The binder covered a surface of the HIT domain-containing protein where a long helix near the C-terminus lay beside a short strand and its flanking loops. Small nonpolar side chains were interspersed there with charged and polar ones.

The target sequence was: MGHWKEDRTAAAERGENPTVLARMRTGWAVIGDTQHLPGYCLLLYAGAANHLTDLPRDERARFLLDLSLLGEAVETACGKRDKAFRRLNYEVLGNSWEHLHGHIHPRYDWEPPRLLHGPVWRYGDERTSAKHRLGPQHEPLRADITRALTDILAEAYEQQ

The starting design, a minibinder of 76 residues, was: SEQAEFEARFMEVGRRLGVSPEDTRSALADLRRNQPQIARRMLAYLAEDPGLLNRAIIVALQVHGIKVKPDPELLR

Here is the predicted structure of the unmutated complex.
Amino acid sequence: MGHWKEDRTAAAERGENPTVLARMRTGWAVIGDTQHLPGYCLLLYAGAANHLTDLPRDERARFLLDLSLLGEAVETACGKRDKAFRRLNYEVLGNSWEHLHGHIHPRYDWEPPRLLHGPVWRYGDERTSAKHRLGPQHEPLRADITRALTDILAEAYEQQ
Amino acid sequence: SEQAEFEARFMEVGRRLGVSPEDTRSALADLRRNQPQIARRMLAYLAEDPGLLNRAIIVALQVHGIKVKPDPELLR
Repeated sequence: MGHWKEDRTAAAERGENPTVLARMRTGWAVIGDTQHLPGYCLLLYAGAANHLTDLPRDERARFLLDLSLLGEAVETACGKRDKAFRRLNYEVLGNSWEHLHGHIHPRYDWEPPRLLHGPVWRYGDERTSAKHRLGPQHEPLRADITRALTDILAEAYEQQ
Repeated sequence: SEQAEFEARFMEVGRRLGVSPEDTRSALADLRRNQPQIARRMLAYLAEDPGLLNRAIIVALQVHGIKVKPDPELLR
């Protein structure tokens, strides 16, 4: 099923992206297709924008709020499941894949000491090693994130 | 049927939140057309976790752009 990886946002809109967790106001919440740091998720902007500051300020605010709400769900699920959970790293980049998206990487106390205090990208090729591929063993965590996100969004969106 | 039960629940949550039947049906149609994977997961919640289904319906209405009246009972 490699073709959904060719345009992840378009595949999400067709119901063909197998990693989708939820539709949020500004985009698609997806679980990462590698799980070197369990709970790795992304927010894919559901529109035709590459760069955060190309958006009107109101839409920027909504995208960043959505990213933080996805982060809240990831933190809730990961913290409940693993006492070694430390914090999240949030990243809005665009150097490789230009379409606007945000990364959410859970960070854990069991990470190798040389990597624990640096940005996640220091993992290099290990980040996408086949042993970390999203699979059936991640379904309980994926379900927990989806449930937490649904609860958070129902409350947060009502207050806006 | 399971689909009929889901639709009835969707309409009832919309009604409780003060959303017109027309707007509620529009949101459901949009969900089925544009978010089919999410619609399928919500159908599974009907048997597994009806409270979570209620909250997922709230989100679907709000993603569709509908202002809703707060209902704390649905958030529990």

At the outset, binder Q35, I38 and R41, in or just before helix 3, met the target strand around L21 to R23. Binder helix 4 laid L52, R55, I58, V59 and Q62 along the target from R147 to Y157, and the binder's tail reached target A154 and E158. Each round altered the parent sequence, meaning the best binder so far, and was compared with it. All structures and effects described here were computed, and none was confirmed by experiment.

The first round combined R55Y with V63S, and predicted affinity was far lower. In the parent sequence, binder R55 had formed a salt bridge with target D151 and rested against target A154, while binder V63 touched target R23. The variant could not be placed reliably on the target. Tyrosine lacks the charge for that bridge and serine offers less nonpolar surface than valine, so either loss could have been responsible.

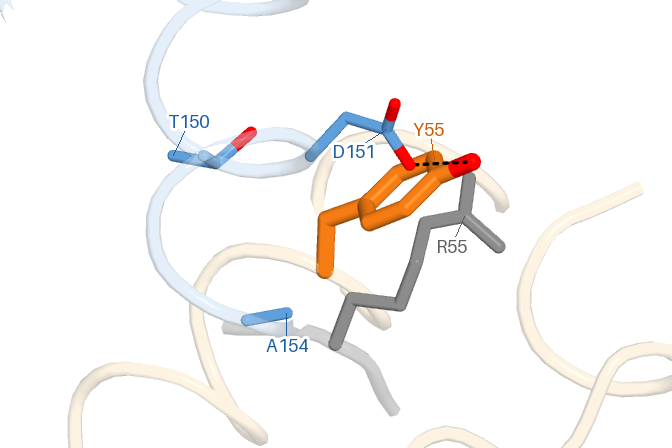
R55Y is shown near target T150, D151 and A154, with the old side chain in gray, the new one in orange and target residues in blue. Each close-up shows one of several predicted models, with close polar atoms joined by dashes; the description keeps to bonds found in a majority of the models.

In round 2, Q62R in helix 4 raised predicted affinity. The glutamine had lain against target Y157 and hydrogen-bonded to its backbone. Arginine kept these interactions and made similar ones with target Q160. Its longer reach apparently outweighed the cost of approaching the like charge of target R25, and Q62R entered the parent sequence.

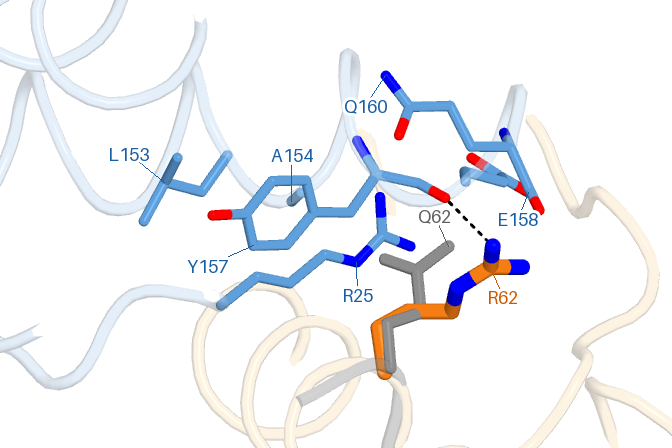
Q62R is shown with target R25, Y157, E158 and Q160.

Round 3 paired Y45F with R55I and gave much lower predicted affinity. Binder Y45, in helix 3, had only grazed target T146, whereas binder R55 had paired with target D151. No dependable binding mode emerged. Removal of the salt bridge was the likelier cause, although the substitutions were not tested separately.

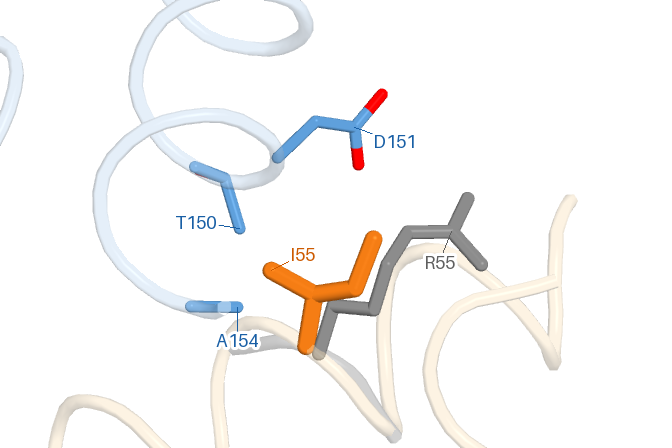
R55I is shown near target T150, D151 and A154, with the variant laid onto the earlier design's pose.

L75R, in the binder's tail, left predicted affinity essentially unchanged in round 4. Leucine had contacted target A154 and E155; arginine stayed against E155 and formed a salt bridge with target E158, which binder R62 now also touched. A nonpolar contact seemed to have been traded for a charged one of similar worth, and the substitution was not retained.

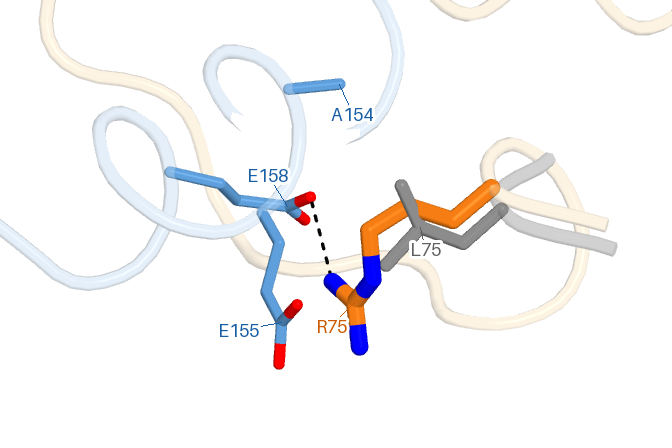
L75R is shown beside target A154, E155 and E158.

With A56F and K69A in round 5, predicted affinity fell sharply. Binder A56, in helix 4, had made only marginal contact with target T150, as had binder K69 with target E158. The modelled complex was too uncertain to interpret. A phenyl ring may have been too bulky for the space between the helices, but a contribution from the lost lysine could not be excluded.

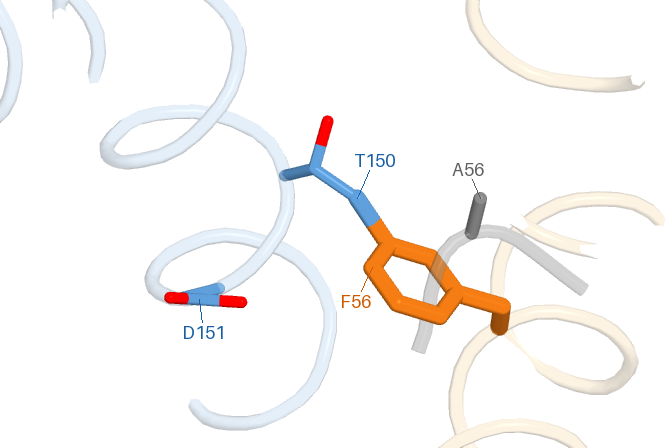
A56F is shown with target T150 and D151.

Round 6 introduced L52S and L75N, for which predicted affinity was far lower. Binder L52, in helix 4, had sat against target R147 and T150, which serine scarcely reached. In the tail, asparagine replaced the leucine's contacts with a hydrogen bond to target E158. Since position 75 had already tolerated a polar residue, the loss of nonpolar bulk at position 52 was the more plausible cause.

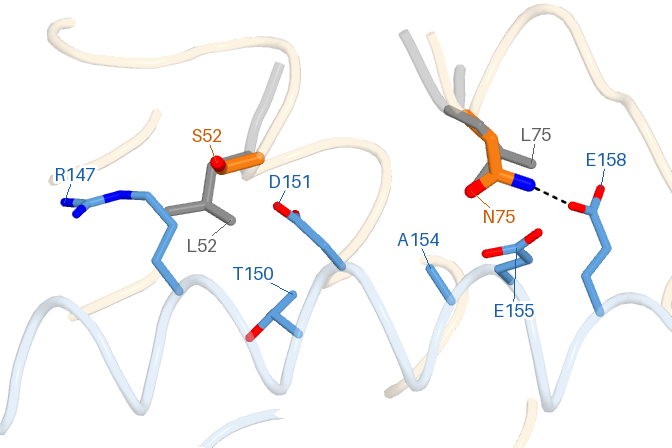
L52S and L75N are shown with target R147, T150, A154, E155 and E158.

Round 7 combined N54D with L75R, and predicted affinity was higher. Binder R75 again formed a salt bridge with target E158. Binder R62 moved away from target R25, touched E158 and exchanged its earlier hydrogen bonds for one to the backbone of target A154. Because L75R alone had been neutral in the same parent sequence, N54D appeared to matter, either by itself or together with the arginine. Position 54 of helix 4 had no stable target contact before or after, so direct contacts did not explain its role. Both substitutions were carried forward.

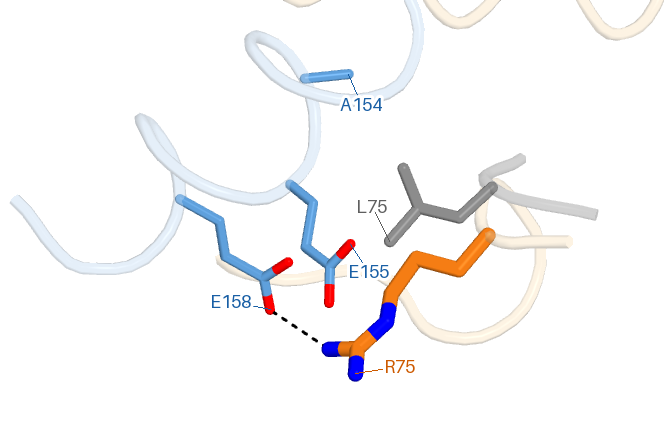
L75R is shown with target A154, E155 and E158.

Predicted affinity dropped steeply with T24V and R41Y in round 8. Binder position 24, in helix 2, made no lasting contact in either form. Binder R41 had hydrogen-bonded to the backbone of target L21; tyrosine bonded to target E139 instead, while remaining against target T146. Binder R55 also lost its packing against target D151. Losing the charge or the link to the strand may have mattered, though an effect of the valine on the binder's fold remained possible.

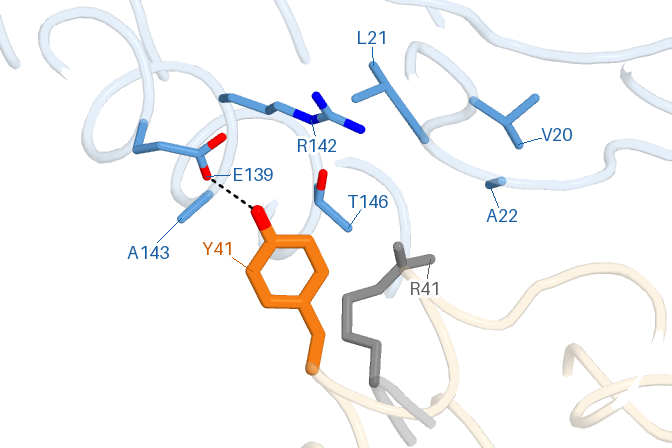
R41Y is shown among target L21, E139, R142 and T146.

Round 9 tested I38E alone, which lowered predicted affinity. The isoleucine in helix 3 had rested on target A22, but glutamate only brushed target L21 and T146, and the binder shifted. New contacts elsewhere, including binder I66 with target R25, did not compensate. A carboxylate is costly to remove from water and was probably ill suited to this nonpolar patch.

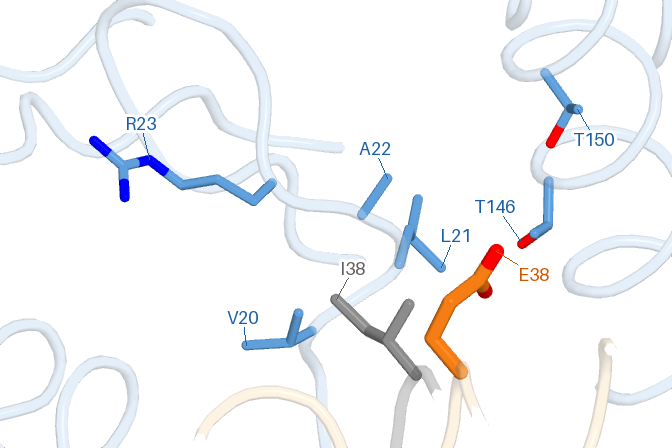
I38E is shown with target L21, A22, R23 and T146.

In round 10, D49Q made no appreciable difference to predicted affinity and was not kept. In the loop before helix 4, aspartate by then only skimmed target R147, and glutamine did the same. The neighbouring binder E48 lost its salt bridge to R147, suggesting that charge pairing there contributed little.

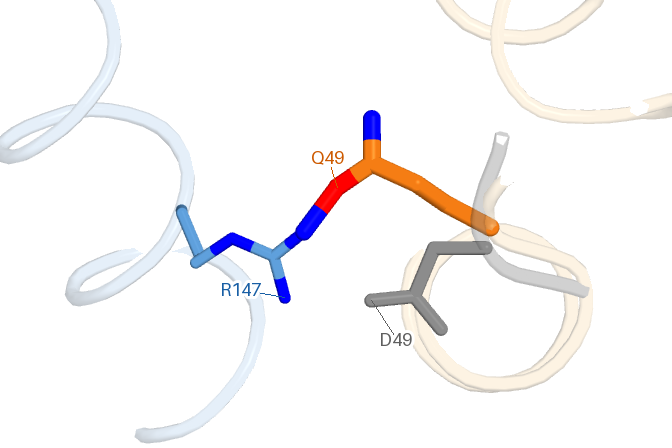
D49Q is shown beside target R147.

P36S and I38F, both in helix 3, gave much lower predicted affinity in round 11. Serine, like proline, made only slight contact with target G15, while phenylalanine lost the isoleucine's hold on target A22. The binder moved, and its R41 left target L21 and T146 for a position near target E139 and R142. The ring may have been too large for the site, although replacing proline could also have altered the start of the helix.

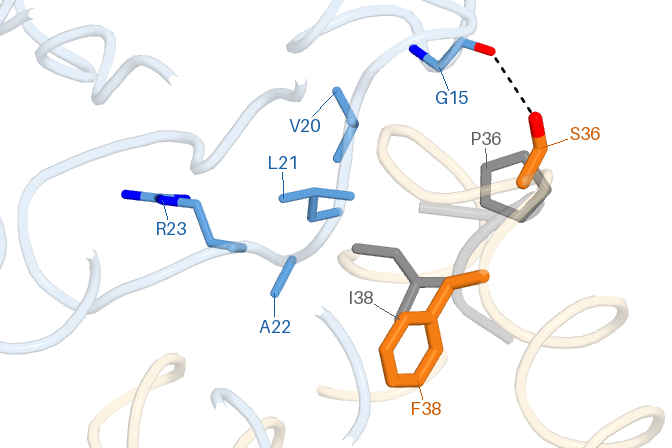
I38F and P36S are shown with target G15 and V20 to R23.

Round 12 tried E48D at the end of helix 3, and predicted affinity stayed about level. The shorter side chain gave up the salt bridge with target R147, while binder R62 regained a hydrogen bond to the backbone of target Y157. As in round 10, that bridge appeared dispensable. The parent sequence was left as it was.

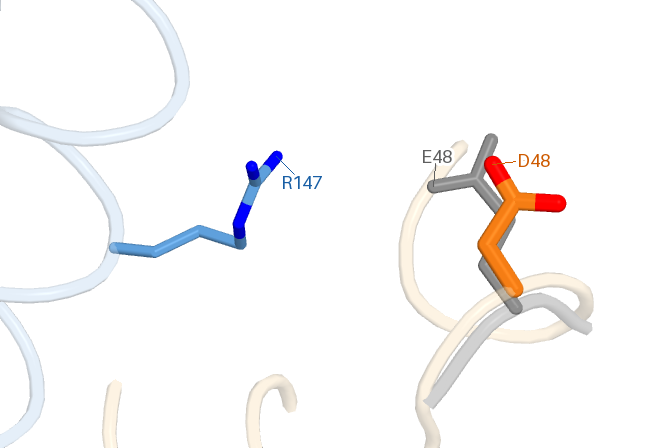
E48D is shown near target R147.

For A56P with P70R, in round 13, predicted affinity was lower. In the tail, binder P70 had touched target E158, whereas arginine reached target E59 with a salt bridge and the backbone of target A46 with a hydrogen bond. Binder P56 pressed against target T150, but binder L52 lost its packing on target R147 and T150. Proline cannot donate a helical backbone hydrogen bond, so distortion of helix 4 may have outweighed the new polar contacts.

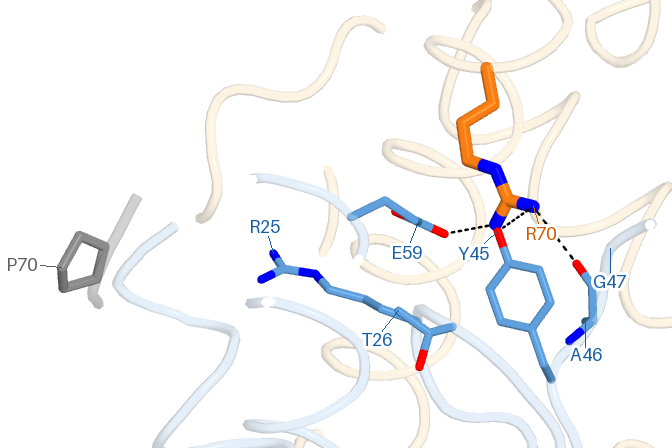
P70R is shown near target Y45, A46 and E59, with the old binder laid onto the new pose.

Round 14 placed R55L and A56I side by side in helix 4, and predicted affinity was far lower. The parent sequence's salt bridge to target D151 could no longer form, and a branched side chain replaced the alanine near target T150. As with the earlier replacements of binder R55, no trustworthy arrangement was found. This pattern pointed to the arginine, although each replacement had come with a second substitution.

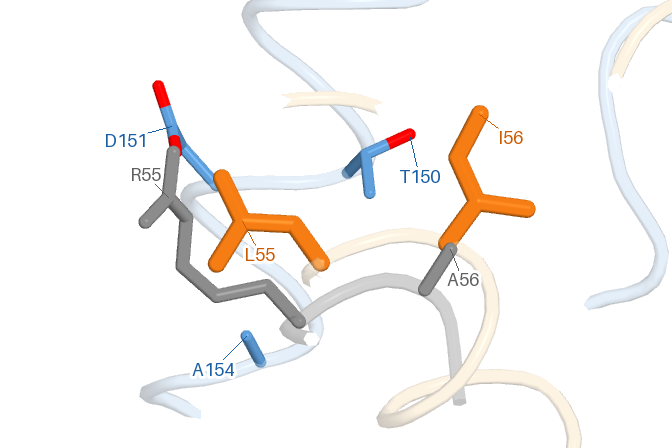
R55L and A56I are shown with target T150, D151 and A154.

A56Q and R62Q together lowered predicted affinity greatly in round 15. Binder Q56 made fuller contact with target T150 than alanine had. Binder Q62 kept the interactions with target A154 and Y157 but lost target E158, and binder R41 came away from target T146. Reversing the gain of round 2 probably contributed, perhaps compounded by crowding at position 56.

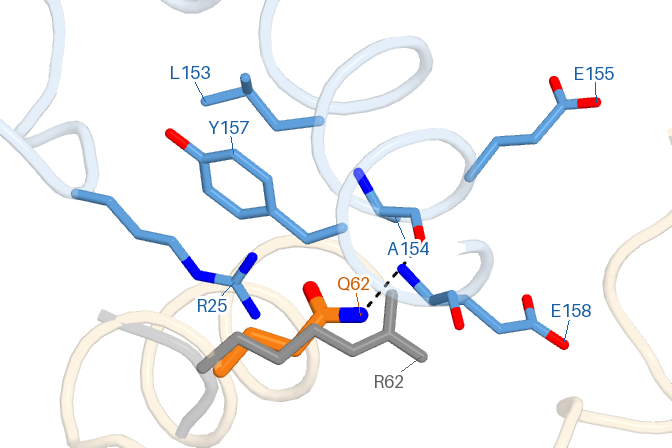
R62Q is shown with target R25, A154, Y157 and E158.

In round 16, A56G on its own gave lower predicted affinity. Glycine, like alanine, hardly touched target T150, but binder R62 lost its hydrogen bond to target A154 and its contact with target E158. Glycine's flexibility may have loosened helix 4. Taken with the other variants at this position, the result suggested that alanine suited it by being both small and helix-forming.

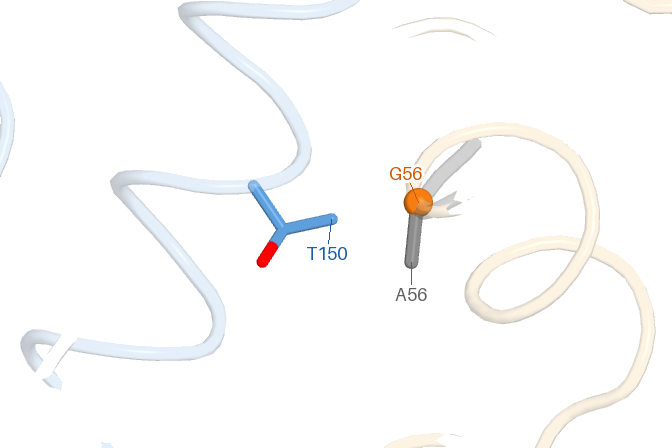
A56G is shown beside target T150.

Round 17 joined I38L to L52F, and predicted affinity rose. Binder L38 preserved the contact with target A22, while binder F52 covered target R147 and T150 and extended to D151. The binder shifted, bringing its R33 to the backbone of target E13 and its N34 against target E13 and W28. Binder R41 lost its hydrogen bond to target L21, binder E48 its bridge to target R147, and binder R55 its packing on target D151, though not its salt bridge. The broader ring and the added helix 2 contacts plausibly helped, but neither substitution could be credited alone. Both were kept.

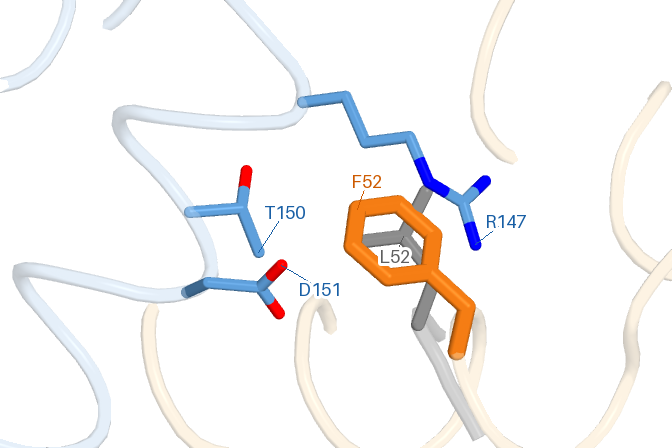
L52F is shown with target R147, T150 and D151.

The best design overall thus carried I38L, L52F, N54D, Q62R and L75R. Its predicted affinity was far higher than that of the starting design, and its interface was modelled with confidence.

Its sequence was: SEQAEFEARFMEVGRRLGVSPEDTRSALADLRRNQPQLARRMLAYLAEDPGFLDRAIIVALRVHGIKVKPDPELRR

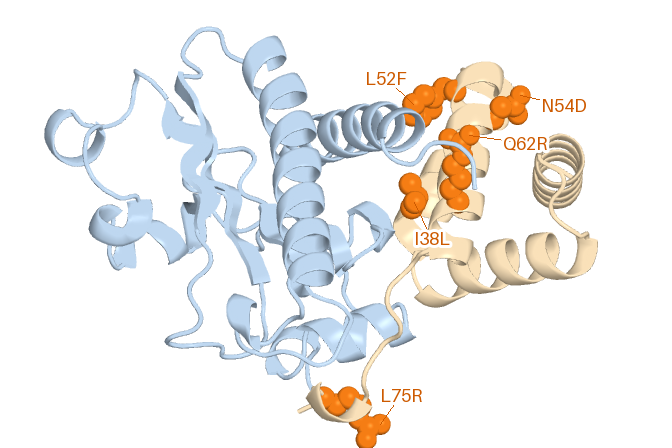
The whole final complex is shown with the target in pale blue, the binder in pale orange and the side chains that differ from the start as orange spheres.

Against this target, the predictions favoured a binder with helix 4 lying closely along the target's long helix. That meant a large nonpolar residue at binder position 52 over target R147 and T150, arginine at 55 opposite target D151, alanine at 56, and arginine at 62 beside target Y157 and E158. Binder V59 and V63 added nonpolar contacts, though neither was tested alone. On the strand side, the preferred designs had an aliphatic residue at binder position 38 against target A22 and retained binder R41. Aspartate at binder position 54 was favoured in company with arginine at 75, whereas the acidic residues at 48 and 49 tolerated modest changes. The substitutions to avoid, bearing in mind that many were seen only in pairs, were those that removed the binder's arginine at 41, 55 or 62, made 52 small and polar, put an acidic or aromatic side chain at 38, or introduced bulk, proline or glycine at 56.